Shaping a nanobody to the surface of a GAF domain

The site on this GAF domain-containing protein from Actinomycetes poses a mixed chemical problem. Leucine and alanine on its helices offer nonpolar surface, charged side chains lie close by, and a glycine-rich strand edge presents mostly backbone. A nanobody has to cover the first while accommodating the polar groups of the other two.

Target sequence: MTRPELSVARAFADLADALVDDFDLIDFLHLVAVRSQQSLGVDAVGILLADNHGGLNVVAASSEAARLLELFQLQAAEGPCLECYLSGTTVSSPDLAAEARWPRFVTHALKAGYRGVHAVPMRLHDTTIGGIDCAR

Starting nanobody: QVQLVETGGGLVQPGGSLKLSCAASGSISSINTMGWYRQAPGKQRELVATMTSDGSIYSEDSVKGRFTISRDNAKNTVYLQMNSLKPEDTAVYYCNAIVLGRGVSIYWGQGTQVTVSS

Predicted complex (target, then binder):
Amino acid sequence: MTRPELSVARAFADLADALVDDFDLIDFLHLVAVRSQQSLGVDAVGILLADNHGGLNVVAASSEAARLLELFQLQAAEGPCLECYLSGTTVSSPDLAAEARWPRFVTHALKAGYRGVHAVPMRLHDTTIGGIDCAR
Amino acid sequence: QVQLVETGGGLVQPGGSLKLSCAASGSISSINTMGWYRQAPGKQRELVATMTSDGSIYSEDSVKGRFTISRDNAKNTVYLQMNSLKPEDTAVYYCNAIVLGRGVSIYWGQGTQVTVSS
Repeated sequence: MTRPELSVARAFADLADALVDDFDLIDFLHLVAVRSQQSLGVDAVGILLADNHGGLNVVAASSEAARLLELFQLQAAEGPCLECYLSGTTVSSPDLAAEARWPRFVTHALKAGYRGVHAVPMRLHDTTIGGIDCAR
Repeated sequence: QVQLVETGGGLVQPGGSLKLSCAASGSISSINTMGWYRQAPGKQRELVATMTSDGSIYSEDSVKGRFTISRDNAKNTVYLQMNSLKPEDTAVYYCNAIVLGRGVSIYWGQGTQVTVSS
């Protein structure tokens, strides 16, 4: 059995094929973000999804501050969830002050008070369709 | 749309060198970042090196000192000079481009095989 937050991410991947209403999915993803933030005891959770045109978009966040962090990641074209999506693997950076991969993202995240980030991929079958980003 | 074509892969002996090229065409004025990933059989894709349009470079620890990423902006081409090749470097190498917009758009090449074997 994996952690509860990973179980929720897997359920999300399963729902991507069975969308009944885009509004219902957005409400669900918001709930996932808020509950993941609470369960993990982190300061921010964001959820990114790839669209059908190859774009990666912020679709949910645990707070407005979390949403702004994720939007900055996309604006900078670098960051943990983006790298997680590109590689299809979990990306961890527990000490952002020592992180060399994403200097623009790190500068912003440290100023916003975050010290560490982790991202896990969301998959539909063998395809990574997005990622969940956690910052503390 | 951006199209990416990798060249330069092949079979090489341990200790040898290869230079990979990835040429971008199409709507190339908005490319922010280009890079190289690799995937060995039975393993997940891993980052090798990236370079932003302003020249910032990142390389994974396992290839630092052996692989050098460079970019020719006039040709919209990114290169990966691979020296001191090891059997562990055997993989399909993929070029990637990141285009900025409201979100990010991600483009991949078809890959080029690199095989390091005696």

All structures here, and every verdict on binding, come from computation rather than measurement. Numbering runs sequentially along each chain and follows no antibody scheme.

In the starting model, the binder's CDR3 forms backbone hydrogen bonds from Val104 and Ile106 to target Leu56 and Gly54. Binder Tyr37 hydrogen-bonds to target Glu83, and binder Trp108 rests on target Leu86. Each mutant is built on the running best and compared with it.

Should Asn32Arg/Ile106Thr be made, recognition of the target is predicted to improve. In CDR1, Arg32 keeps the asparagine's contact with target Ala77, though it brings a like charge near target Arg104. In CDR3, Thr106 still touches target Leu86 but gives up Leu82, Tyr85 and the backbone bond to Gly54. Binder Ile98 now reaches Leu82 and Leu86, and Val104 replaces Leu100 against Ala77. That repacking may outweigh the losses, but neither edit can be credited alone. Both are carried forward.

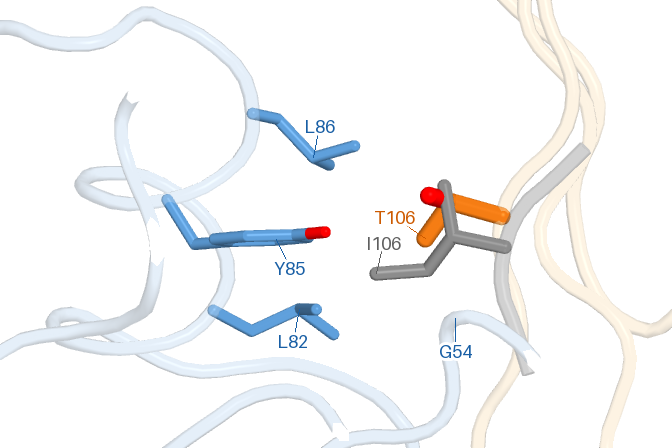
Ile106Thr beside target Gly54, Leu82, Tyr85 and Leu86, with the old side chain gray, the new one orange and target residues blue. The close-ups each come from a single predicted structure, whose polar contacts are dashed; some don't hold up in repeat predictions, and the text doesn't count them.

The binder with Arg32Tyr is a far weaker predicted hit than the running best. Arginine lay against target Ala77, whereas the tyrosine mutant cannot be placed reliably. Removing the like charge near target Arg104 is evidently not enough, and a rigid ring may fit poorly here.

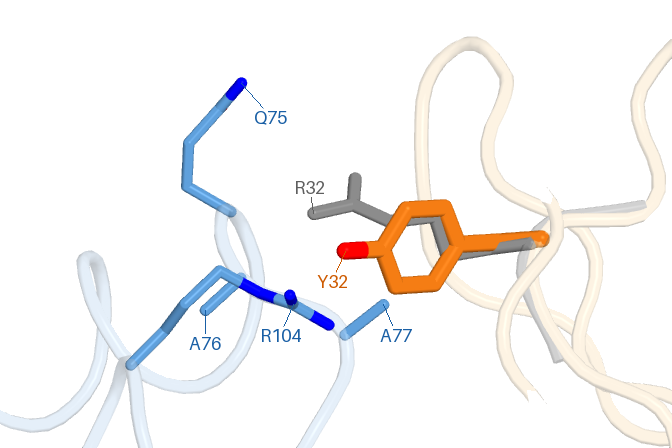
Arg32Tyr, laid onto the earlier design's pose, with target Gln75, Ala76, Ala77 and Arg104.

For Leu100Phe, the computed call on binding is strongly unfavorable. This CDR3 leucine touches target Gln75. Phenylalanine adds Leu74, but binder Val104 loses target Ala77. The ring may gain its contact at the expense of the loop's fit.

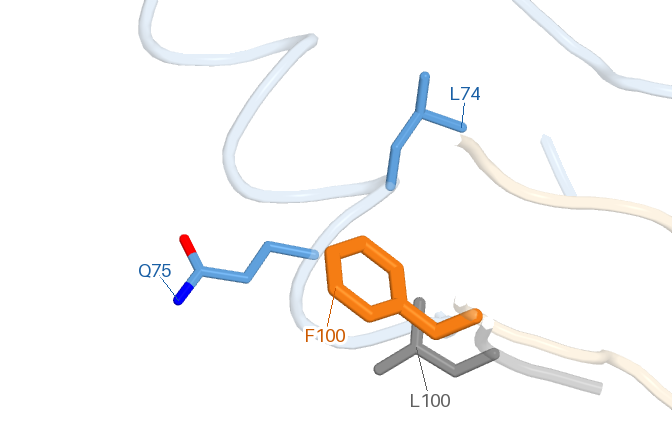
Leu100Phe with target Leu74 and Gln75.

The Tyr58Leu mutant's modelled grip is looser than before. The CDR2 tyrosine spans target Ala100 and Arg101, while leucine reaches only Arg101. Binder Thr106 gains hydrogen bonds to target Gly54, but Ile98 and Val104 lose nonpolar contacts. The broad ring probably helps seat the whole binder.

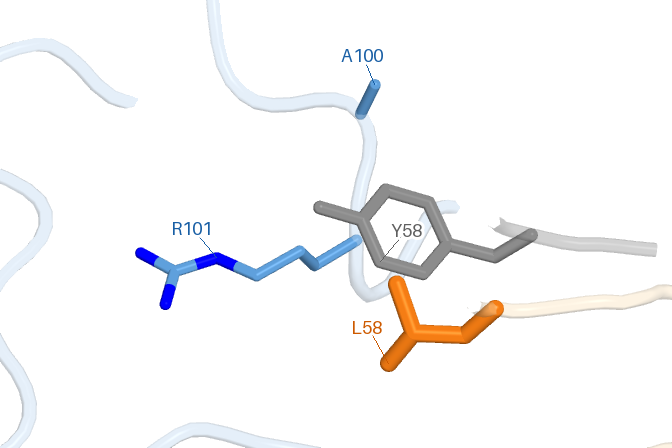
Tyr58Leu with target Ala100 and Arg101.

Ile98Met is flagged as probably far looser than the running best in prediction. The CDR3 isoleucine nestles among target Ala77, Leu82 and Leu86, and with methionine no dependable binding mode emerges. Both are hydrophobic, so the compact, branched shape seems to matter.

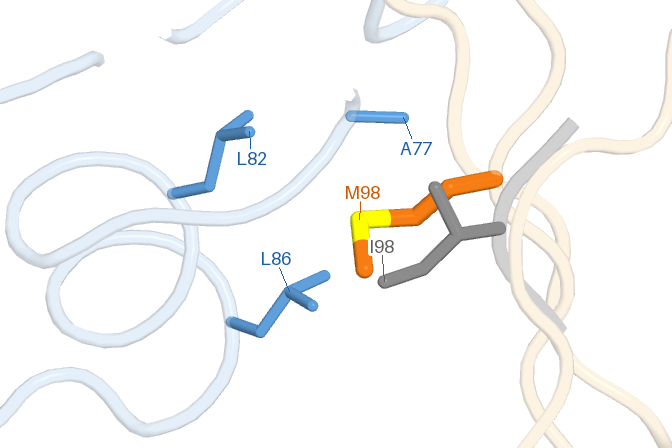
Ile98Met with target Ala77, Leu82 and Leu86.

Asp54Ser/Leu100Phe is expected to weaken binding sharply, and the complex becomes uncertain. Serine cannot make the salt bridge from the binder's CDR2 Asp54 to target Arg104. However, Phe100, replacing the leucine against target Gln75, already fares badly alone, so the bridge's worth is unresolved.

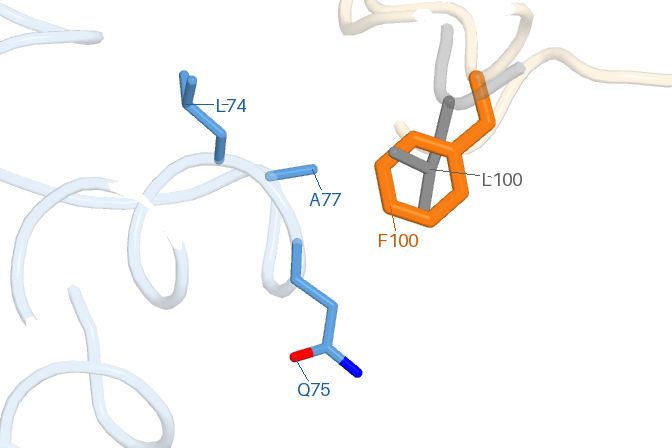
Leu100Phe with target Leu74, Gln75 and Ala77.

With Ile98Phe, predicted recognition deteriorates severely. The isoleucine's contacts with target Ala77, Leu82 and Leu86 give way to a model too uncertain to read. Like methionine, phenylalanine reaches farther than isoleucine, which suggests there is little spare room.

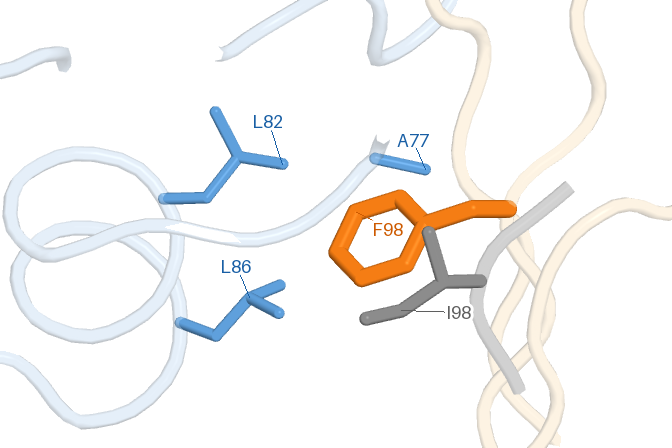
Ile98Phe with target Ala77, Leu82 and Leu86.

The binder with Leu100Asp comes out as a much weaker computed hit. Leucine lay along target Gln75, and the aspartate mutant finds no convincing position. A short carboxylate offers little carbon to pack and is costly to remove from water, which may explain the drop.

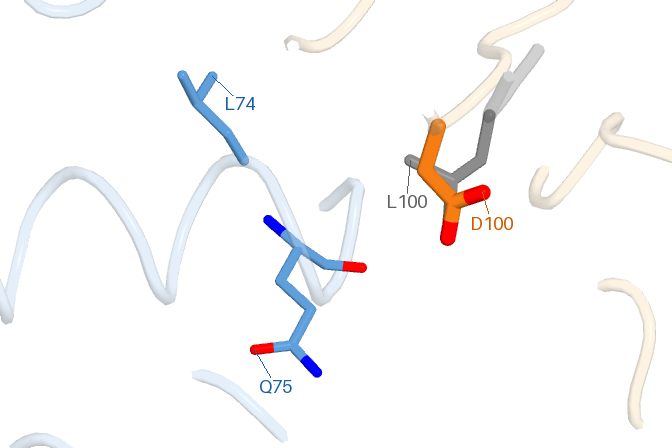
Leu100Asp with target Leu74 and Gln75.

Thr52Val/Tyr58Ala draws a strongly unfavorable binding prediction, with no trustworthy arrangement of the chains. In CDR2, Thr52 only grazes target Arg104, while Tyr58 covers Ala100 and Arg101. Losing the ring is the likelier cause given the leucine result, though losing the threonine hydroxyl could contribute.

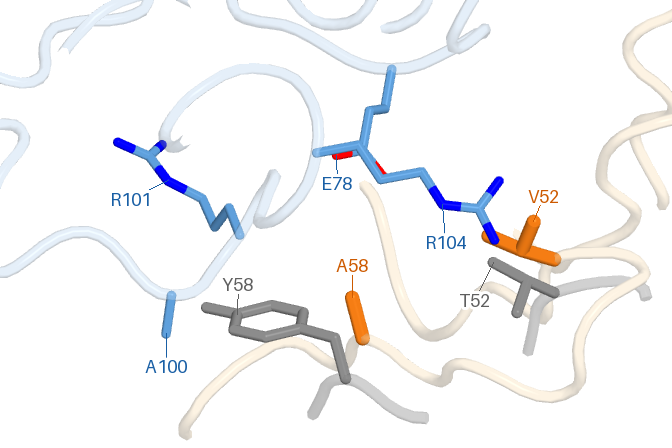
Thr52Val/Tyr58Ala with target Glu78, Ala100, Arg101 and Arg104.

The Tyr58Trp/Thr106Asn mutant's predicted hold is far looser than before, and its placement is unclear. Tryptophan may be too large for the tyrosine's seat on target Ala100 and Arg101. Asparagine lacks the methyl group that threonine can offer target Leu86. Either could be responsible.

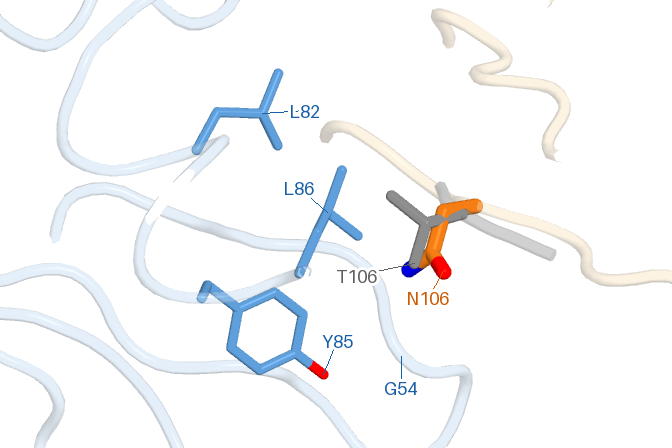
Thr106Asn with target Gly54, Leu82, Tyr85 and Leu86.

Leu100Lys is flagged as probably tighter than the running best in the model. Lysine retains the leucine's contact with target Gln75 and adds Ala77. Its slender chain can plausibly lie along this surface with the amine left in water, which neither a bulky phenylalanine nor a short aspartate can imitate. No salt bridge appears, so the role of charge is open. This edit is carried forward.

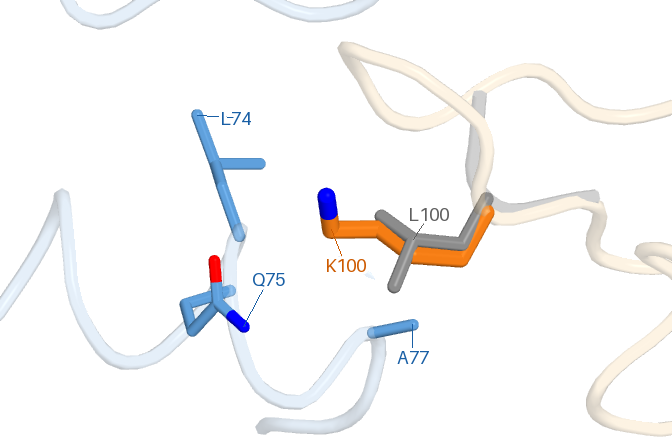
Leu100Lys with target Leu74, Gln75 and Ala77.

Asn96Gly is expected to weaken binding greatly. The asparagine, at the base of CDR3, only brushes target Leu86, and glycine makes no lasting contact. Binder Leu47 loses target Glu83, but Ile98, Thr106 and Trp108 all gain contacts, so the interface explains little. Glycine may make the loop's base too flexible.

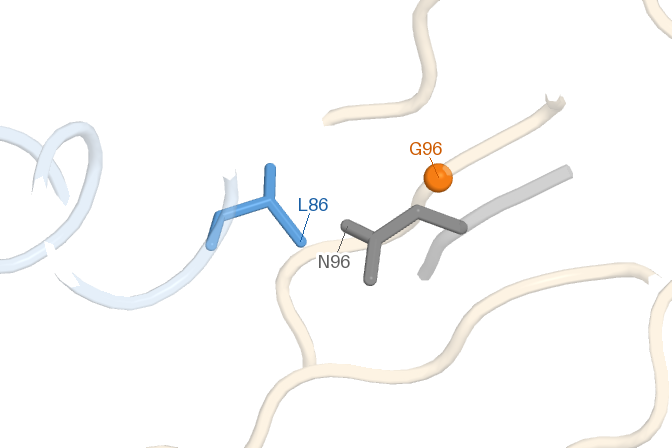
Asn96Gly with target Leu86.

Should Gly103Thr/Ser105Asn be made, recognition is predicted to improve greatly. In CDR3, Gly103 has no stable partner and Ser105 merely skims target Gly54 and Gly55. Now Thr103 sits against Gly55, and Asn105 hydrogen-bonds to the backbone of target His53 and Gly54. Glycines leave backbone accessible, which should suit a short amide. The edits' separate shares are unknown, and both are carried forward.

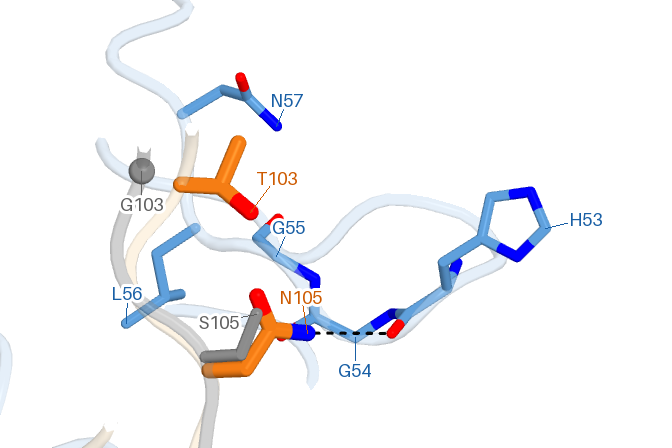
Gly103Thr/Ser105Asn with target His53, Gly54, Gly55, Leu56 and Asn57.

The binder with Thr103Trp is a weaker predicted hit than the running best. It trades threonine's packing on target Gly55 for a hydrogen bond to Asn57. A close fit to the strand appears to be worth more than that bond.

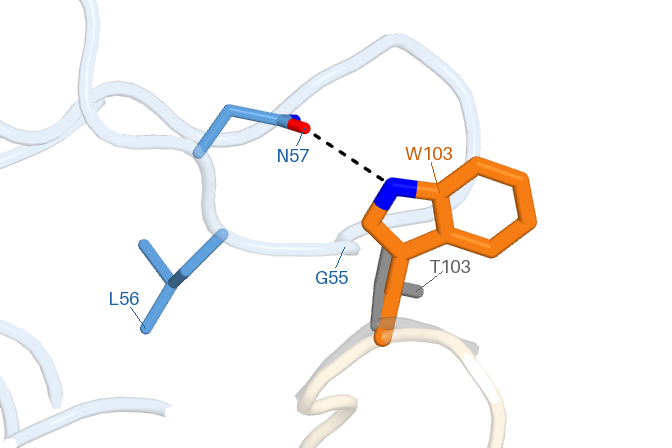
Thr103Trp with target Gly55, Leu56 and Asn57.

The computed call on Tyr58Gln/Thr106Ser is strongly unfavorable, and the binder has no settled position. Glutamine removes the ring over target Ala100 and Arg101, while serine removes a methyl from the residue beside target Leu86. Both shed nonpolar surface, so the cost cannot be assigned to one.

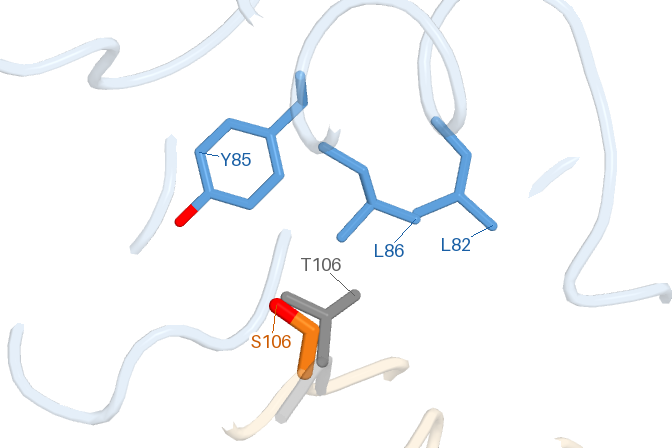
Thr106Ser with target Leu82, Tyr85 and Leu86.

The Asn96Ser/Asn105Gln mutant's modelled grip is much looser than before. Ser96 sits more fully on target Leu86 than asparagine did. The longer Gln105 keeps the hydrogen bond to target His53 and lies on Gly54 and Gly55, but no longer bonds to Gly54. Binder Tyr37 also loses its hydrogen bond and packing with target Glu83. These losses plausibly explain the decline, although either edit could drive it.

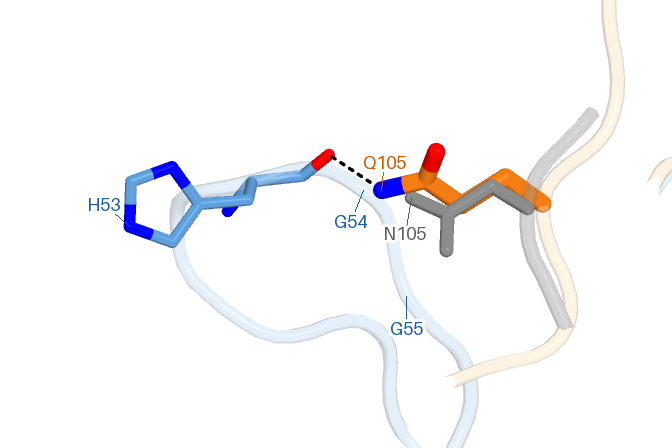
Asn105Gln with target His53, Gly54 and Gly55.

The best design overall carries Asn32Arg/Leu100Lys/Gly103Thr/Ser105Asn/Ile106Thr. It is predicted to bind far better than the starting nanobody, with a confidently modelled interface.

Final nanobody: QVQLVETGGGLVQPGGSLKLSCAASGSISSIRTMGWYRQAPGKQRELVATMTSDGSIYSEDSVKGRFTISRDNAKNTVYLQMNSLKPEDTAVYYCNAIVKGRTVNTYWGQGTQVTVSS

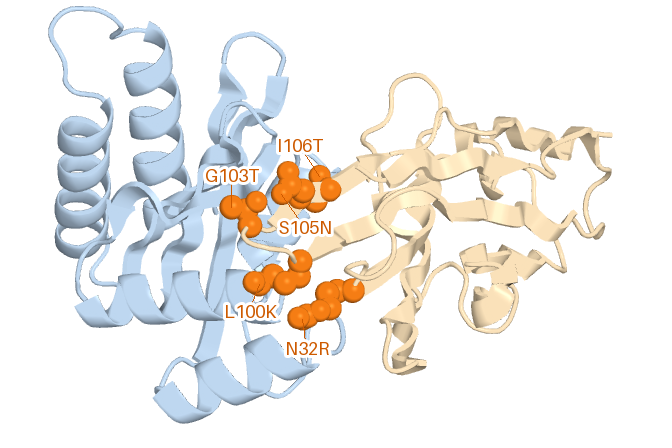
The final complex, with the target pale blue, the binder pale orange and side chains that differ from the start as orange spheres.

The predictions favor a binder that covers the target's Ala77, Leu82 and Leu86 with compact hydrophobic side chains while hydrogen-bonding along the strand edge. On the binder, that means isoleucine at 98, a long flexible lysine at 100, and threonine at 103 paired with asparagine at 105. They also favor Tyr58 over target Ala100 and Arg101, Asn96 at the loop's base, and Arg32 together with Thr106. Binder Val104, Tyr37, Gln44 and Trp108 contribute to the modelled interface but are untested by substitution.

The predictions argue against aromatic rings at binder positions 32, 98, 100 and 103, methionine at 98, aspartate at 100 and glycine at 96. Every mutant that replaces Tyr58 also fares worse, though only leucine is tested alone. On this surface, added bulk or an extra contact is no guarantee of better predicted binding.